# An antibody Fv against a YEATS domain-containing protein

## The starting interface

The starting design is an antibody Fv that sits across strands and neighbouring loops of a YEATS domain-containing protein from Oomycota.

Target: MSNSRQKNVVVSKPILYGSVATFMGRKAEETKTHRWSIYLRGVNNEDLSYMISKVVISLHVSFANPVREPPYEVTELGWGEFEARIQIYFHDSNERPISIIHLLVLYPPNSQPASTKKVKL

Starting design: VH: EVQLVESGGGVVQPGGSLRLSCVASGFTFSDHNMNWVRQAPGKGLEWVAFVSRIEKVEYYAESVRGRFTISRDDSKNTVFLQMDSLRPEDTAIYYCAKGIDPELSRYLLGPIDHWGQGTLVTVSS VL: QSALTQPASVSGSPGQSITISCTGTSSDGGGLPYVSWYRQHPGEAPKAIIFDVSKRPSGISNRFSGSKFGNTASLTISGLQAEDEADYYCAALIGSRSLLFGGGTKVTVL

All structures and binding outcomes here are computed, and none has been tested experimentally. H: and L: mark the binder's heavy and light chains, and unprefixed residues belong to the target. Numbering is sequential along each chain and follows no antibody scheme.

In CDR-H3, H:Leu108 hydrogen-bonds backbone to backbone with Glu81 and rests against Glu81 and Leu103. Glu81 also takes a hydrogen bond from H:Tyr59 and a salt bridge from L:Arg97. H:Tyr107, L:Tyr34 and L:Leu93 gather around Trp79, while L:Ser96 lies against Gly80. In CDR-H2, H:Ile54 meets Ile101, and salt bridges join H:Arg53 to Glu83 and H:Glu55 to Lys117.

Each mutant is built from and compared with the reference, the best design so far.

## CDR-H2 and the Gly80 contact

According to the structural model, mutating H:Ile54 to Met, H:Ser105 to Ala and L:Ser96 to Tyr decreases binding. The original residues touch Ile101, His60 (faintly) and Gly80, respectively. The mutant cannot be placed reliably, so its contacts are unknown, and it is dropped.

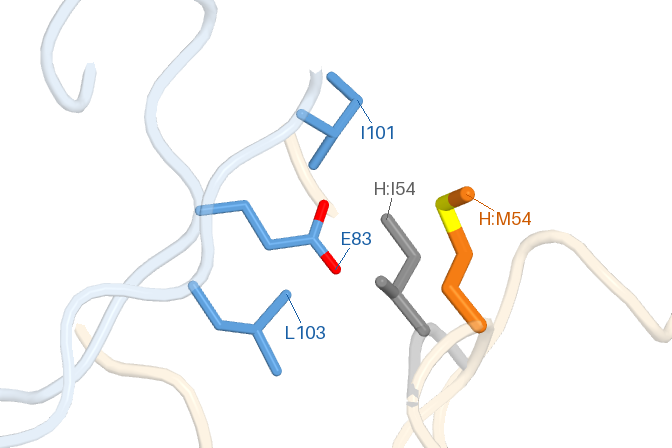
H:Ile54 to Met, overlaid on the reference pose near Glu83, Ile101 and Leu103, with the old side chain gray, the new one orange and target residues blue. In every panel, a dashed line is a polar contact in that particular model; the text counts only contacts that most of the models share.

The next mutant changes H:Glu55 to Asn and L:Ser96 to Phe. The predicted outcome is a decline, and the reference stands. Asparagine lacks the charge that pairs with Lys117, and the pose is again uncertain. Both mutants put a ring at L:96, which suggests limited room beside Gly80, although neither isolates that mutation.

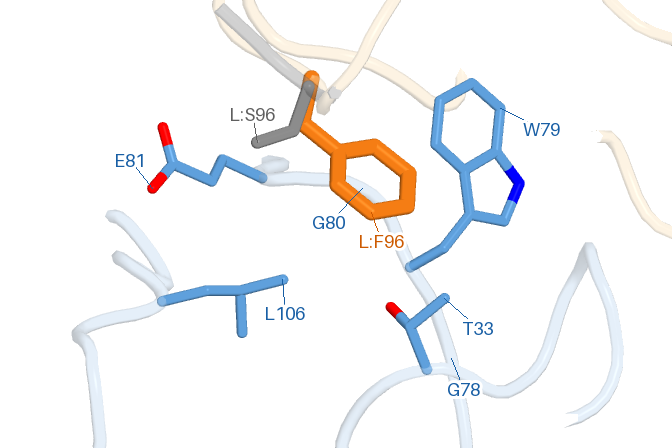
L:Ser96 to Phe, overlaid on the reference pose near Trp79, Gly80 and Glu81.

## Around His60 and Trp79

With H:Arg106 to Gly, L:Pro33 to Lys and L:Pro57 to Leu, predicted binding surpasses that of the reference. The arginine only grazes His60 and Phe82, and glycine still brushes His60. L:Lys33 reaches Trp79, where proline has no stable contact, while L:57 engages the target in neither form. Shedding a bulky, little-used side chain and laying lysine against the indole may both help. All three mutations carry forward.

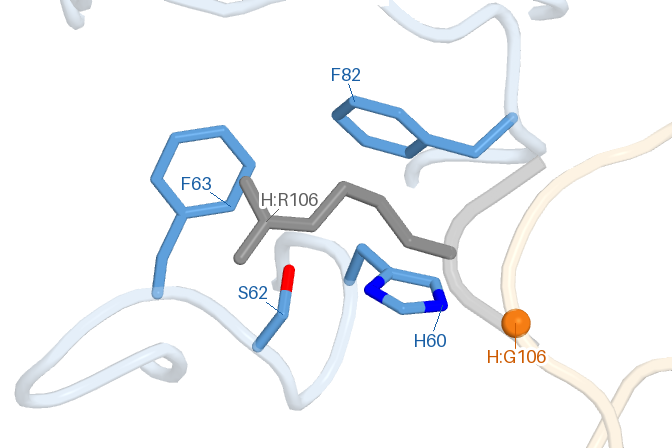
H:Arg106 to Gly beside His60, Ser62, Phe63 and Phe82.

The short version for L:Tyr34 to Val: better binding is expected, and the mutation is kept. In the reference, tyrosine touches Trp79 and hydrogen-bonds to His60. Valine retains only the Trp79 contact, and H:Tyr107 loses its contact with Gly80. These losses do not explain the gain.

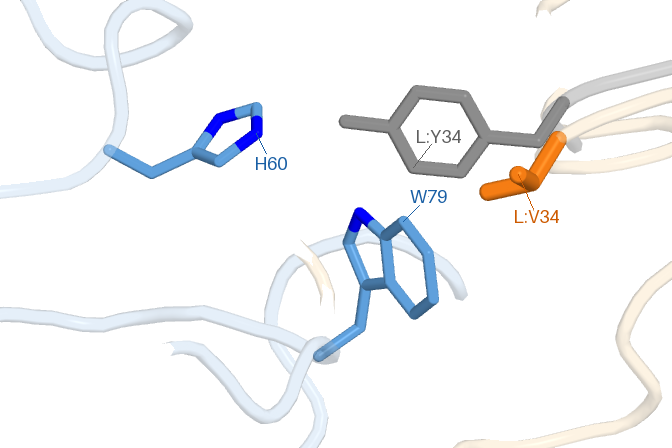
L:Tyr34 to Val beside His60 and Trp79.

Here is the takeaway for H:Tyr107 to His with L:Leu93 to Asn: modelled binding deteriorates sharply. Histidine stays against His60 and Trp79 and adds a hydrogen bond to His60, but asparagine scarcely reaches Trp79, which the leucine helps cover. L:Val34 also leaves Trp79, and H:Gly106 loses a backbone hydrogen bond to Glu83. New salt bridges from H:Glu55 to Lys117 and H:Glu103 to Arg85 apparently cannot replace that nonpolar cover and backbone pairing. Neither mutation is kept.

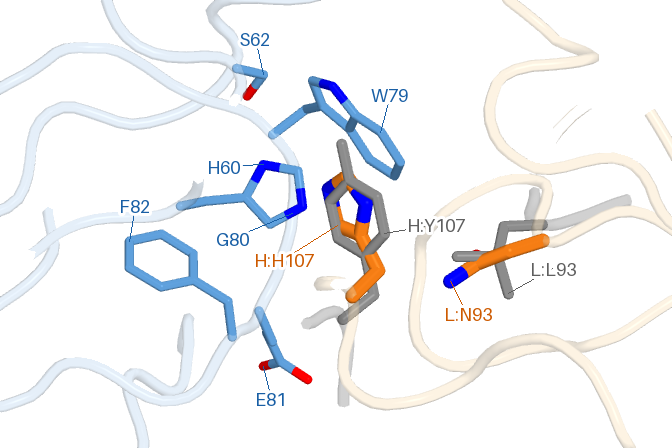
H:Tyr107 to His and L:Leu93 to Asn around His60, Trp79 and Gly80.

With H:Arg53 to Asn, L:Leu93 to Val and L:Arg97 to Phe, the Fv is predicted to bind far worse. In the reference, these residues supply the Glu83 salt bridge, cover for Trp79 and contact with the target's Tyr107. No dependable pose emerges, so the damage cannot be apportioned, and all three are discarded.

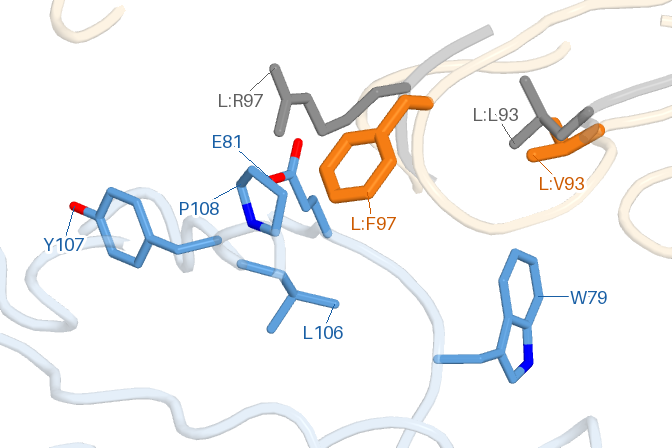
L:Arg97 to Phe and L:Leu93 to Val near the target's Trp79, Glu81 and Tyr107.

According to the model, L:Gly31 to Lys with L:Lys33 to Phe leaves binding essentially unaffected. The new lysine lies against Glu30, which glycine only skims. Phenylalanine keeps the Trp79 contact and adds Thr31, but gives up the salt bridge that L:Lys33 makes with Glu30 in this reference. The gains and losses may cancel, and the reference stays.

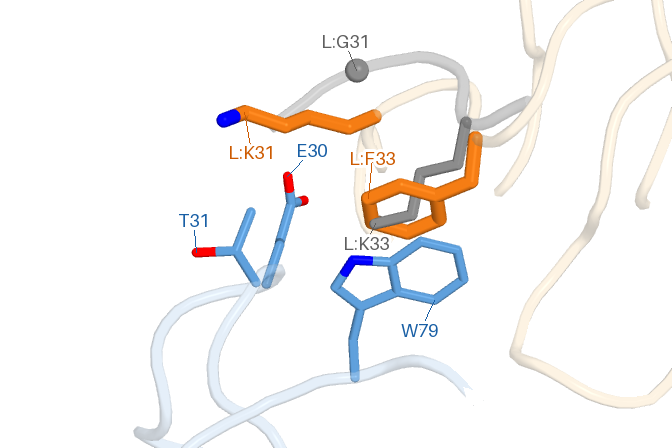
L:Lys33 to Phe and L:Gly31 to Lys near Glu30, Thr31 and Trp79.

## The Leu103 surface

The binder next receives H:His32 to Phe and H:Val57 to Leu. The computed outcome is an improvement, and both are adopted. Neither residue at H:32 holds a target contact, while both at H:57 touch Leu103. The longer leucine may fit that hydrophobic surface better, though an indirect effect from H:Phe32 is also possible.

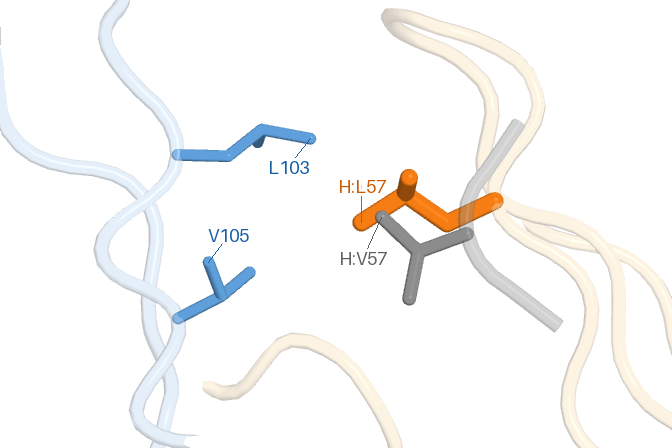
H:Val57 to Leu beside Leu103 and Val105.

For H:Leu108 to Ile with L:Gly95 to Asn, predicted binding exceeds that of the reference. Isoleucine preserves the backbone bond to Glu81 and the packing against Glu81 and Leu103, and it adds Phe82. L:95 merely trades a glancing contact with Trp79 for one with the target's Tyr107. A better fit of isoleucine's branched shape is plausible but is not tested alone. Both mutations join the reference.

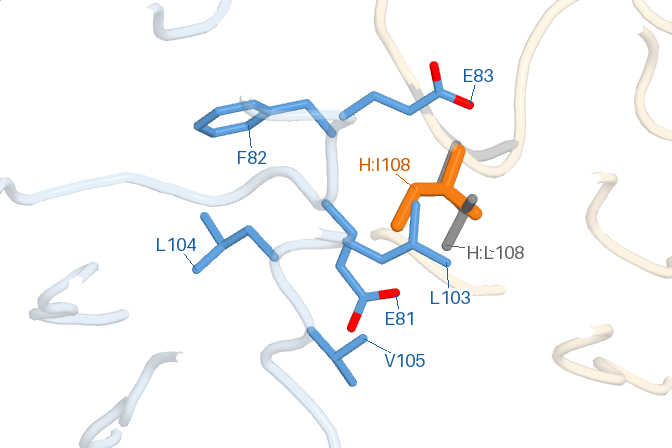
H:Leu108 to Ile among Glu81, Phe82 and Leu103.

In short, for H:Ile54 to Val with H:Ile108 to Lys, much worse binding is expected. Valine holds Ile101 but loses Leu103, and H:Glu55 also loses its Leu103 contact. Lysine still touches Glu81 and Leu103 and gains a salt bridge to Glu81, yet gives up Phe82. Placing a charge in this largely nonpolar spot may cost more than the bridge returns. The pair is dropped.

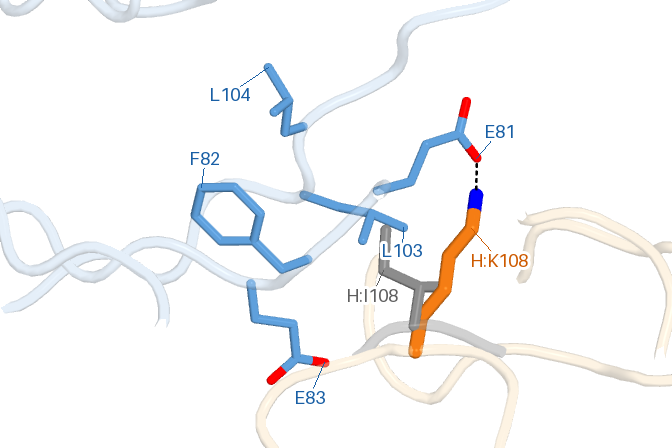
H:Ile108 to Lys among Glu81, Phe82 and Leu103.

The takeaway for H:Glu55 to Gly, H:Pro102 to Leu and L:Asp28 to Glu is that predicted binding weakens. Glycine nearly loses glutamate's contact with Leu103, leucine presses closer to Glu83 than proline does, and L:28 remains without a stable partner. Elsewhere, H:Leu57 gains Val105, H:Tyr107 gains Gly80 and L:Ser96 gains Trp79. Reduced cover on Leu103 or a looser CDR-H2 might outweigh these additions. The reference is unchanged.

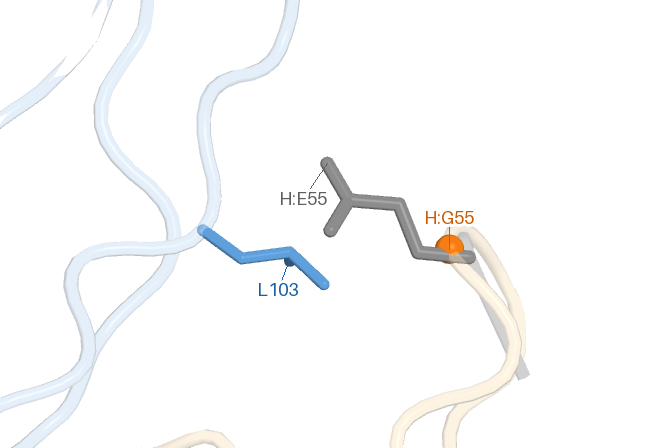
H:Glu55 to Gly beside Leu103.

## CDR-L1 and the Ile101 contact

With L:Gly30 to Asn, the Fv is modelled to bind about as well as before. Both residues only brush Glu30, so the added amide seems to find no useful partner. Glycine stays.

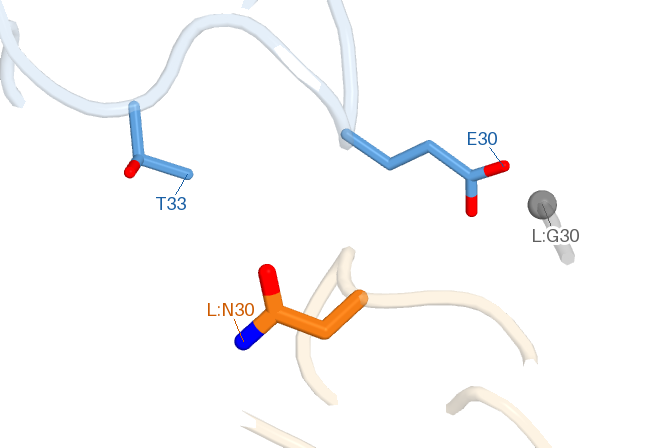
L:Gly30 to Asn near Glu30 and Thr33, with the reference overlaid on the mutant pose.

According to the model, H:Ile54 to Val with L:Lys33 to Pro decreases binding, and neither is kept. This time valine retains both Ile101 and Leu103, and proline touches Trp79 as lysine does. The unchanged partners leave the decline unexplained.

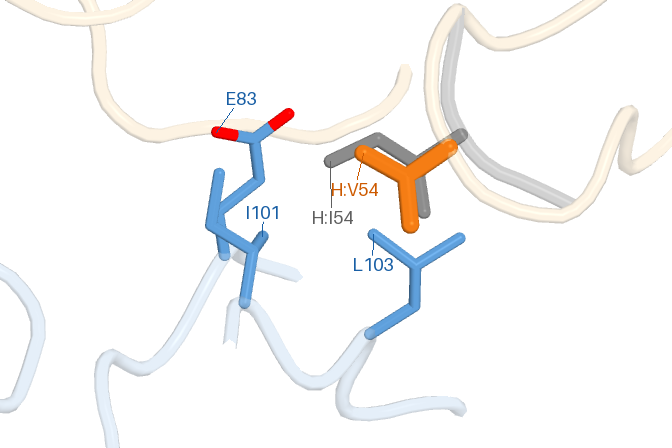
H:Ile54 to Val near Glu83, Ile101 and Leu103.

## The heavy-chain loops along the strands

A single mutation takes H:Gly106 to Leu. The predicted result is a decline, so glycine remains. The backbone bond to Glu83 survives, but neighbouring H:Ser105 loses its backbone hydrogen bond to His60. Glycine may permit a loop shape that larger residues disturb, which would also fit the earlier gain when arginine is replaced.

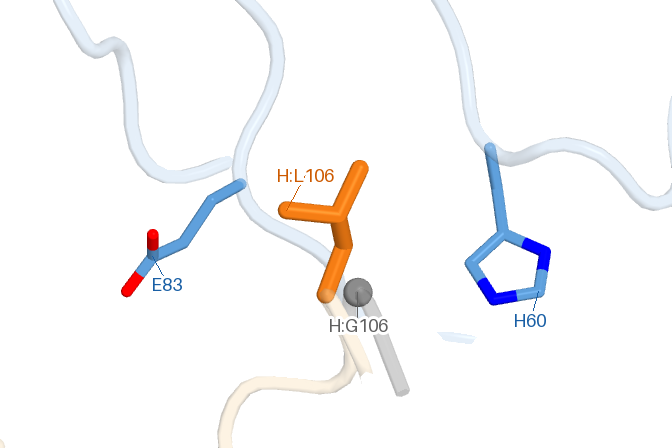
H:Gly106 to Leu near His60 and Glu83.

For H:Leu57 to Phe, computed binding resembles that of the reference. The ring keeps Leu103 and extends to Val105 and Pro109. H:Glu103 also gains a salt bridge to Arg85, and L:Arg97 a hydrogen bond to the Pro109 backbone. The contacts do not show why these additions bring no benefit. Leucine is retained.

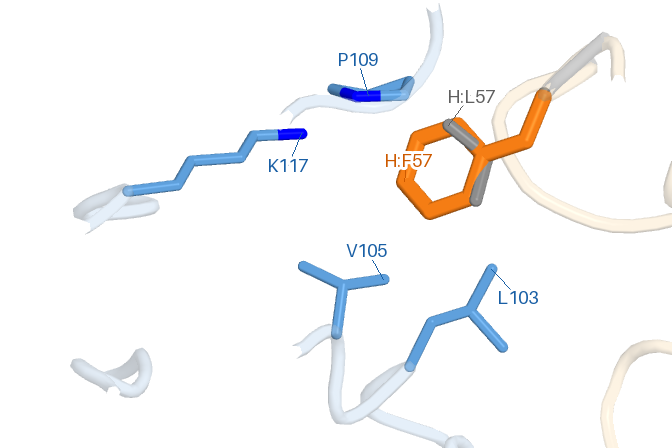
H:Leu57 to Phe near Leu103, Val105 and Pro109, with the reference overlaid on the mutant pose.

## The whole interface

The best design carries H:His32 to Phe, H:Val57 to Leu, H:Arg106 to Gly, H:Leu108 to Ile, L:Pro33 to Lys, L:Tyr34 to Val, L:Pro57 to Leu and L:Gly95 to Asn. It is predicted to bind far better than the start, with a confidently modelled interface.

Final design: VH: EVQLVESGGGVVQPGGSLRLSCVASGFTFSDFNMNWVRQAPGKGLEWVAFVSRIEKLEYYAESVRGRFTISRDDSKNTVFLQMDSLRPEDTAIYYCAKGIDPELSGYILGPIDHWGQGTLVTVSS VL: QSALTQPASVSGSPGQSITISCTGTSSDGGGLKVVSWYRQHPGEAPKAIIFDVSKRLSGISNRFSGSKFGNTASLTISGLQAEDEADYYCAALINSRSLLFGGGTKVTVL

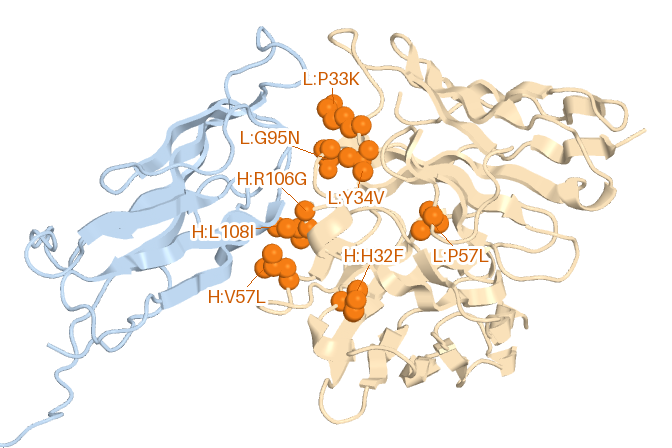
The final complex, with the target pale blue, the binder pale orange and side chains that differ from the start as orange spheres.

The predictions favor a CDR-H3 that uses its backbone, bonding H:Ser105 to His60, H:Gly106 to Glu83 and H:Ile108 to Glu81. Glycine suits H:106, and a branched hydrophobic residue appears to suit H:108. Trp79 is best covered by aromatic H:Tyr107, aliphatic L:Leu93 and the long side chain of L:Lys33, with compact valine preferred to tyrosine at L:34. Leu103 takes packing from H:Ile54, H:Glu55, H:Ile108 and either leucine or phenylalanine at H:57. The target's acidic residues keep their polar partners: H:Arg53 for Glu83, and H:Tyr59 and L:Arg97 for Glu81.

The predictions disfavor leucine at H:106. On the less direct evidence of combined mutations, they also argue against lysine at H:108, rings at L:96, smaller or polar residues at L:93, trimming H:54, H:55 or H:107, and removing the interface arginines. Extra salt bridges or peripheral contacts do not reliably improve modelled binding, so the backbone pairing and the cover on Trp79 and Leu103 come first.